Substitutions in a minibinder against an NTF2-like domain protein

The target, an NTF2-like N-terminal transpeptidase domain-containing protein from Flavobacteriaceae: MKDKAKAIIEHFLNTWKSNNFTGMYELTQQTWKSKHSKKQFKKLLTIKGSNPSRLKSFKVTEIKEFMPTVYDADIVLMIGGNRKKVTARLVCETEPYKPSVDGEFGVNPISLIKNLY

The starting binder, 93 residues long: NVMDEPLSLEMLKKRLPELIKHRDELISIIKSGKLKDKKDQKEAKALLKQVKLAIKEIKSGEVEAASIRFKRIMYGLRTVDKFIEKAILADAN

Predicted complex (target, then binder):
């Protein structure tokens, strides 16, 4: 479970480094994605003149289990010349609103974004 | 299926800091006036009451009630996240 969560958050952050918003959106939590478009996701990342459109580097410093299907990743980000410490939540789901250990991890974008602004 | 399993008092106490964080986030969002929609304000206040009650139930050792309420709050994380997202988007104006 922890290794799967780590793989997904690293993939999400590497996709961000490549400025690939479509790829990032596909890696978001299924429940959140079921209520949001790619356009809404991109808008959320670029809101308030905070422009984290270019992630320079990242380091995942720790991954902790919150619940069997929910993991929190502690991350140091370099965005726009600033160092930011954030915690991103990942939820393992088979379907929207269906947390399960048999599912796929997705990144909760609100958990990440709320600490960038 | 983790949704069907009861939570122990130990597990609930480990999660208490998260509930307190949600309480404080909801209070801040409600006070900020960023929730312009009357329905959203009402729903945020209702969720705040549920979070406060879950905190009380965990502290008093009401394991069965706390477990049911905690699962409803935490697996419905989108309700807290919904209000956070709305507050972020309101600042974009």

The target site includes a strand and loop running from Glu65 to Val70, along with Arg89, Tyr97 and Pro99. It also takes in a largely helical region containing Trp32, His36, Leu44, Ile47, Asn108, Ile110 and Lys114. All structures and outcomes here come from computation, and none is measured experimentally.

Trial 1. Q: The starting binder has no reliable placement on the target, so its Tyr75, in helix 3, has no assignable partners. Would ordering p.Tyr75Asn give me a better binder?

A: No, a worse one is predicted. The variant also lacks a reliable placement, so contacts cannot explain why.

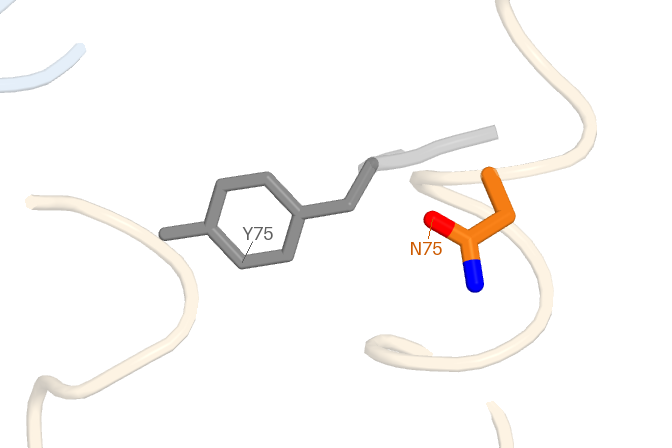
View of p.Tyr75Asn with the earlier binder laid onto the new pose, old side chain gray and new orange; target residues, elsewhere blue, are too distant to draw. Dashes in these pictures mark polar contacts in a single prediction; the discussion ignores those that don't recur across predictions.

Trial 2. Q: Binder loop residue Leu7 likewise has no assignable partners. Would p.Leu7Phe compromise the hold on the target?

A: Unlikely; the predicted hold tightens greatly, and this becomes the running best. The binder now docks convincingly, with Phe7 against target Met67 and Pro68. The broad ring probably anchors it on this nonpolar patch.

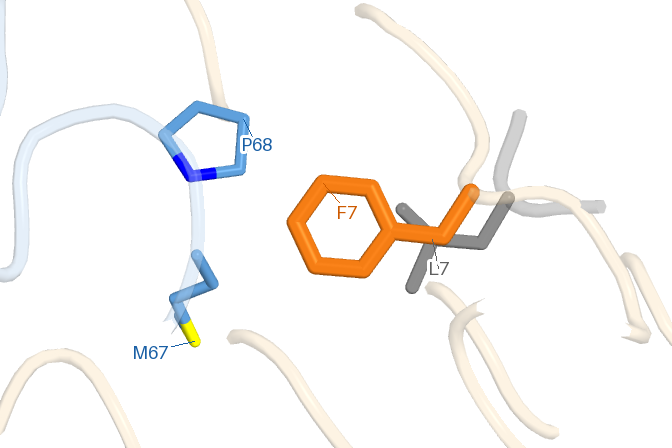
The site of p.Leu7Phe, with target Met67 and Pro68.

Trial 3. Q: Binder Asp81, in helix 4, hydrogen-bonds to target Asn108 and touches Ile110. Is p.Asp81Met something I'd regret ordering?

A: Probably; predicted binding gets worse. Methionine meets target Ile110 and Ser111, but the Asn108 bond goes, as does binder Tyr75's bond to the target Pro68 backbone. The added contacts apparently cannot repay these losses.

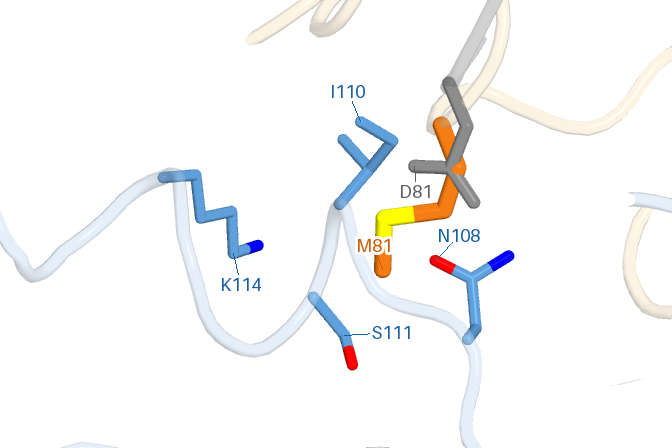
The site of p.Asp81Met, with target Asn108, Ile110, Ser111 and Lys114.

Trial 4. Q: Binder Met11 (helix 1) touches target Met67, binder Met74 (helix 3) touches target Phe66 and Met67, and binder Thr79 (loop) has no lasting partner. Are p.Met11Phe, p.Met74Phe and p.Thr79Ser together an improvement or a regression?

A: A predicted improvement, and all three carry forward. Both rings keep the methionines' partners. Fuller packing around target Met67 may help, but this trial cannot credit any single substitution.

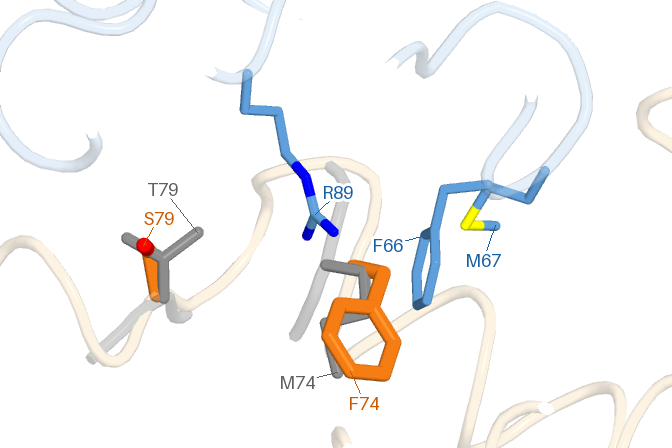
The sites of p.Met74Phe and p.Thr79Ser, with target Phe66, Met67 and Arg89.

Trial 5. Q: Binder His22, in helix 1, makes no consistent target contact. Does p.His22Asn strengthen, weaken or preserve binding?

A: It preserves it, by this estimate, and the running best stands. Asparagine finds no partner either, which probably explains the indifference.

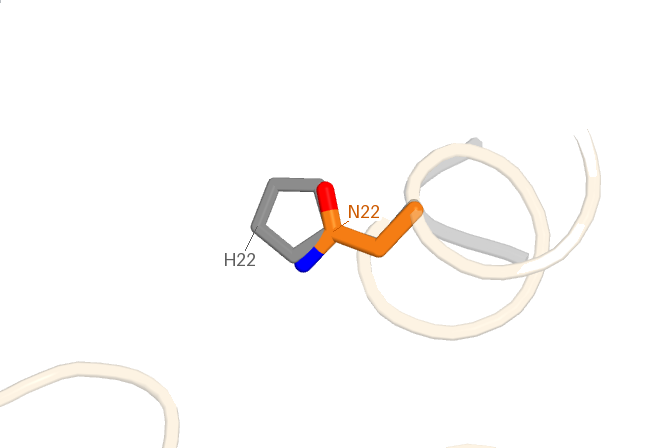
The site of p.His22Asn, with no target residue near enough to draw.

Trial 6. Q: Binder Glu43, in helix 2, has no regular partner on the target. Is the binder worse after p.Glu43Asp?

A: No, it is predicted to bind about the same, and the substitution is not kept. The shorter acid also stays off the interface, where length presumably matters little.

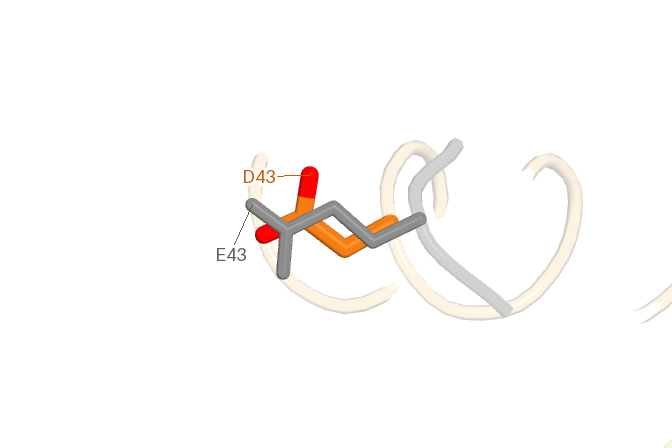
The site of p.Glu43Asp, with no target residue within drawing range.

Trial 7. Q: Binder Lys71, in helix 3, only grazes target Met67. Would ordering p.Lys71Tyr give me a better binder than I have now?

A: No, a worse one, as modelled. Tyrosine merely brushes target Met67 and Pro99. Binder Tyr75 gains a hydrogen bond to target Thr69, but binder Met3 leaves target Thr69 and Pro99, so the ring may disturb more packing than it supplies.

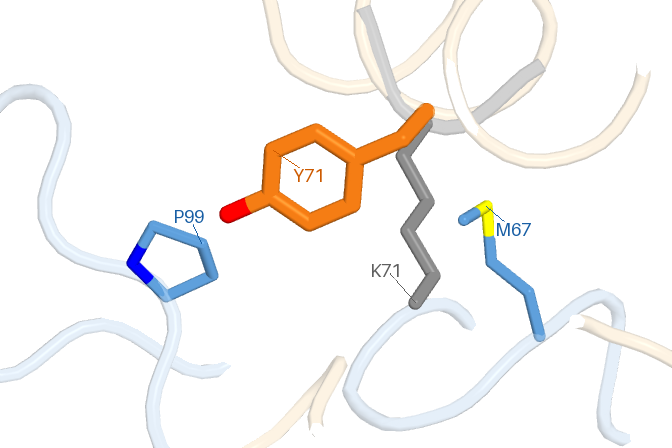
The site of p.Lys71Tyr, with target Met67 and Pro99.

Trial 8. Q: Binder Glu85, in helix 4, hydrogen-bonds to target Trp32 and His36 and lies against His36, Leu44 and Ile110. Would p.Glu85Asp compromise the hold?

A: Yes, severely, according to the prediction. Aspartate keeps both bonds but loses target Leu44, and binder Ala92 leaves target Ile47. Being one methylene shorter, it may shift the helix to reach its partners.

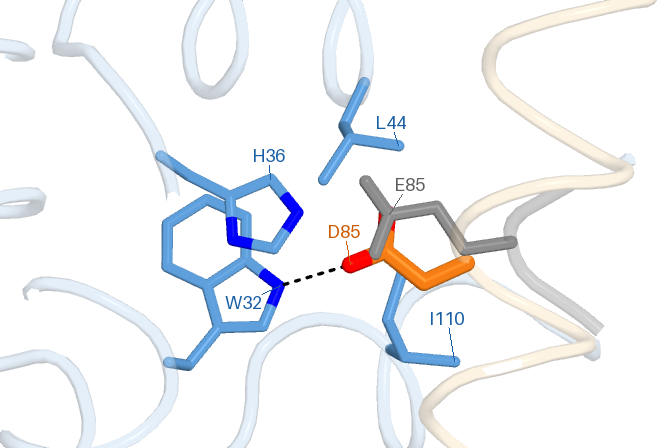
The site of p.Glu85Asp, with target Trp32, His36, Leu44 and Ile110.

Trial 9. Q: In binder helix 1, Arg15 and Glu18 rest on target Phe66; the former hydrogen-bonds to its backbone, and the latter forms a salt bridge with target Arg89. Binder Asp91, in helix 4, has no stable partner. Would I regret ordering p.Arg15Ile, p.Glu18Gln and p.Asp91Asn together?

A: Probably; predicted binding gets far worse. No dependable docking remains. Losing the helix 1 polar contacts is a plausible cause, though the three effects cannot be separated.

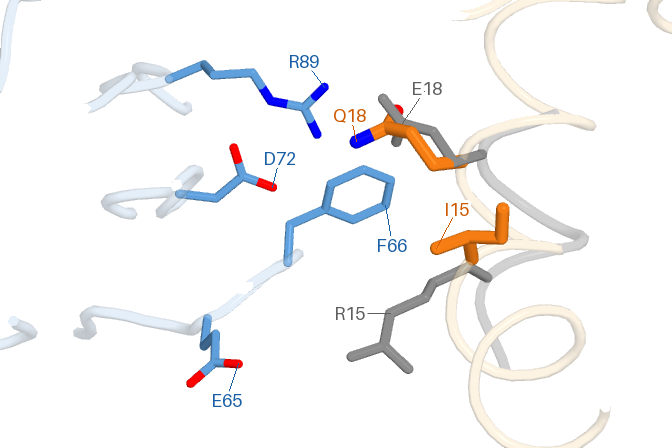
The sites of p.Arg15Ile and p.Glu18Gln, with target Glu65, Phe66, Asp72 and Arg89.

Trial 10. Q: Binder Glu18 touches target Phe66 and pairs with Arg89. Is p.Glu18Asp an improvement or a regression over the running best?

A: Neither; it is predicted to perform on par and is not kept. Aspartate retains the Phe66 contact without the salt bridge, suggesting that the direct pairing is dispensable here.

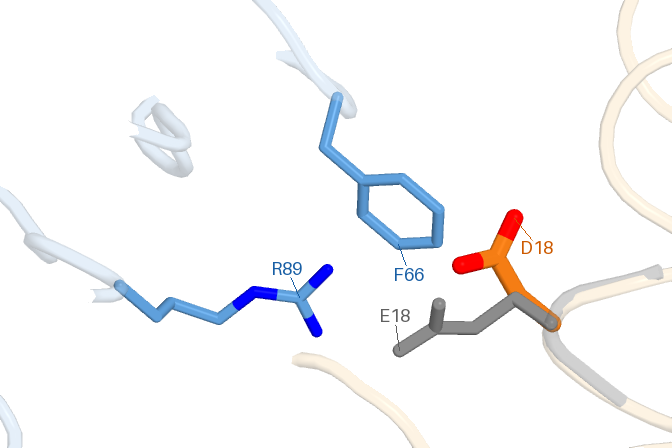
The site of p.Glu18Asp, with target Phe66 and Arg89.

Trial 11. Q: Binder Ile20 (helix 1), Leu77 (loop) and Lys82 (helix 4) currently lack persistent target contacts. Do p.Ile20Glu, p.Leu77Pro and p.Lys82Tyr together strengthen, weaken or preserve binding?

A: They weaken it, by this estimate. Of the three, only Pro77 reaches the target, at Tyr97, while binder Asp81 gains a salt bridge to target Lys114. These gains leave the decline unexplained.

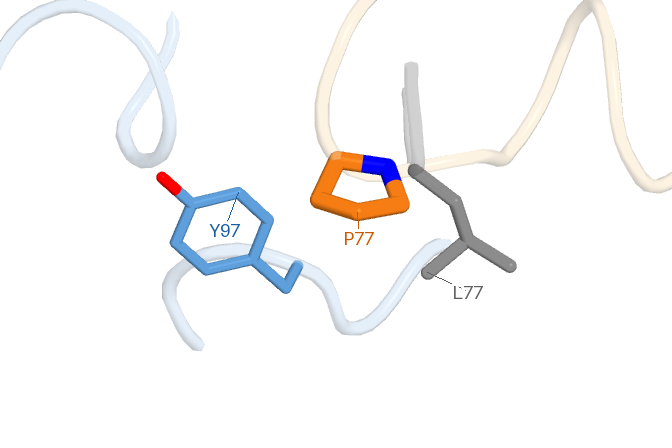
The site of p.Leu77Pro, with target Tyr97.

Trial 12. Q: Binder Phe74 sits against target Phe66 and Met67. Is the binder worse after the reversion p.Phe74Met?

A: No, it is predicted to bind better and becomes the running best. Methionine keeps both partners, perhaps fitting them more easily than a rigid ring, and binder Leu77 regains target Tyr97. The gain in trial 4 thus appears to come from p.Met11Phe, p.Thr79Ser or both.

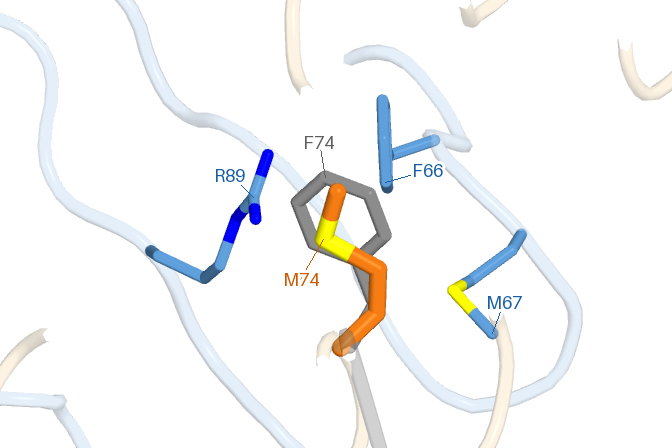
The site of p.Phe74Met, with target Phe66, Met67 and Arg89.

Trial 13. Q: Binder Phe7 covers target Met67 and Pro68, binder Glu18 pairs with target Arg89, and binder Glu85 bonds to target Trp32 and His36. Would ordering p.Phe7Leu, p.Glu18Asp and p.Glu85Asp together give me a better binder?

A: No, a far worse one is predicted. Its placement becomes uncertain. The earlier single substitutions point to positions 7 and 85 as the likely causes.

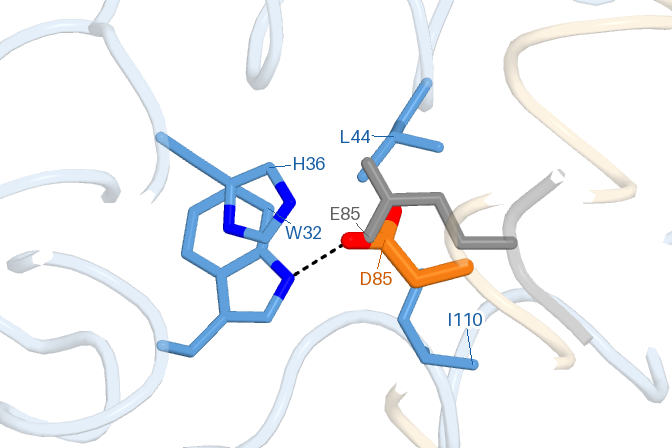
The site of p.Glu85Asp, with target Trp32, His36, Leu44 and Ile110.

Trial 14. Q: Binder Ile88, in helix 4, leans on target Ile47 and Lys114. Would p.Ile88Pro compromise the hold?

A: Yes, the predicted loss is large. No trustworthy bound arrangement survives. Proline lacks the backbone amide hydrogen that a helix uses, so it probably distorts helix 4 besides removing isoleucine's packing.

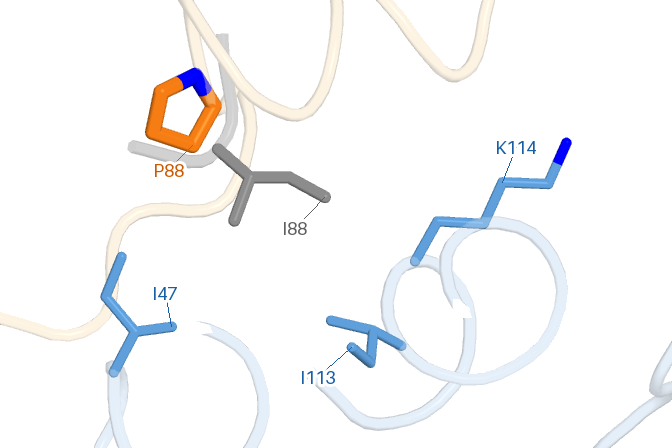
The p.Ile88Pro variant laid onto the earlier pose, with target Ile47, Ile113 and Lys114.

Trial 15. Q: Binder Glu18 still contacts target Phe66 and Arg89. Is p.Glu18Met something I'd regret ordering?

A: Probably; computed binding gets much worse. Methionine keeps the Phe66 contact and loses the salt bridge. Aspartate does the same harmlessly in trial 10, albeit in the Phe74 binder, so negative charge near Arg89 may matter more than direct pairing.

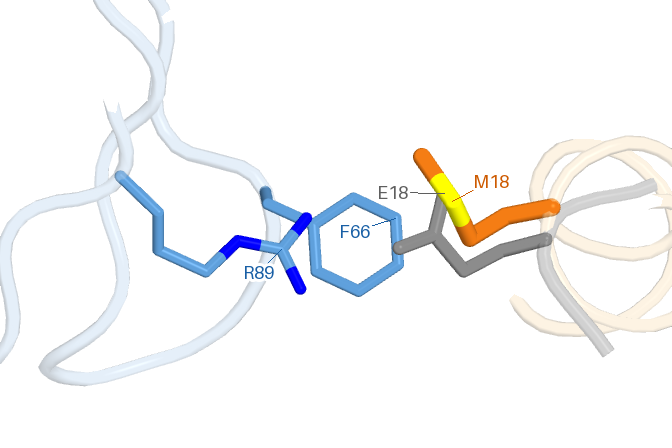
The site of p.Glu18Met, with target Phe66 and Arg89.

Trial 16. Q: Binder Phe11 presses against target Met67. Is p.Phe11Ile an improvement or a regression?

A: A large predicted regression. Isoleucine makes no lasting contact, and binder Phe7 loses target Pro68, binder Met74 loses target Met67, and binder Tyr75 loses its bond to the target backbone. The shorter, branched side chain seemingly cannot support this cluster as phenylalanine or methionine can.

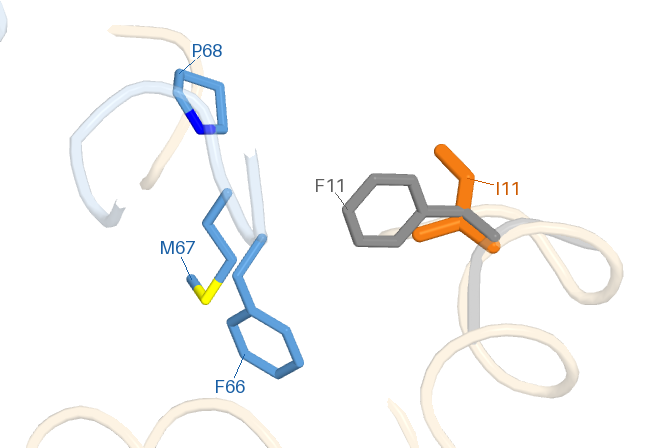
The site of p.Phe11Ile, with target Phe66, Met67 and Pro68.

Trial 17. Q: Binder Arg15 lies on target Phe66 and hydrogen-bonds to its backbone. Is the binder worse after p.Arg15Tyr?

A: Yes, it is predicted to bind far worse. Tyrosine keeps both interactions, but binder Tyr75 loses its bond to target Pro68. Contacts explain this only partly; arginine's charge or flexibility may also count.

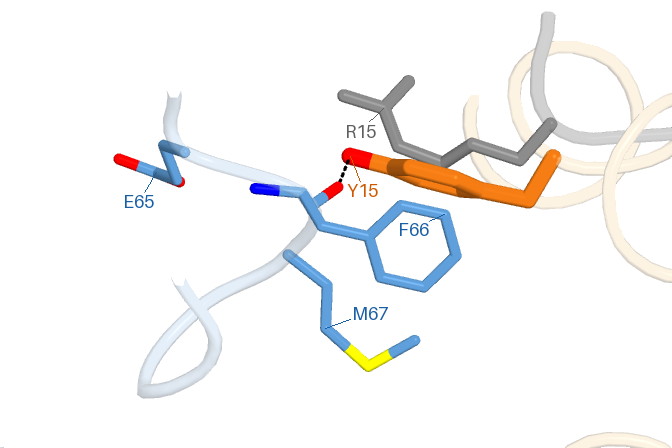
The site of p.Arg15Tyr, with target Glu65, Phe66 and Met67.

The overall best, from trial 12, carries p.Leu7Phe, p.Met11Phe and p.Thr79Ser and is predicted to bind far better than the start: NVMDEPFSLEFLKKRLPELIKHRDELISIIKSGKLKDKKDQKEAKALLKQVKLAIKEIKSGEVEAASIRFKRIMYGLRSVDKFIEKAILADAN

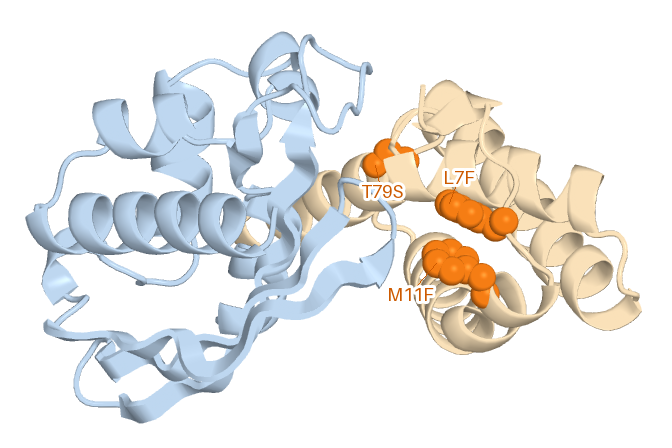
The final complex, target pale blue and binder pale orange, with side chains that differ from the start as orange spheres.

The predictions favor a nonpolar cluster around target Phe66, Met67 and Pro68, with phenylalanine at binder positions 7 and 11 and methionine at 74. Binder Phe70, which is untested, joins the cluster, as does Tyr75 with its hydrogen bond to the target backbone. Alongside, they favor arginine at binder position 15 and an acid at 18, facing target Arg89.

On binder helix 4, they favor Asp81 bonding to target Asn108, a full-length Glu85 reaching target Trp32, His36 and Leu44, and Ile88 against target Ile47 and Lys114. Binder positions 22 and 43 tolerate the mild substitutions tried. The predictions disfavor leucine at 7, isoleucine at 11, tyrosine at 15 or 71, asparagine at 75, methionine in place of the acids at 18 or 81, a shortened acid at 85, and proline at 88.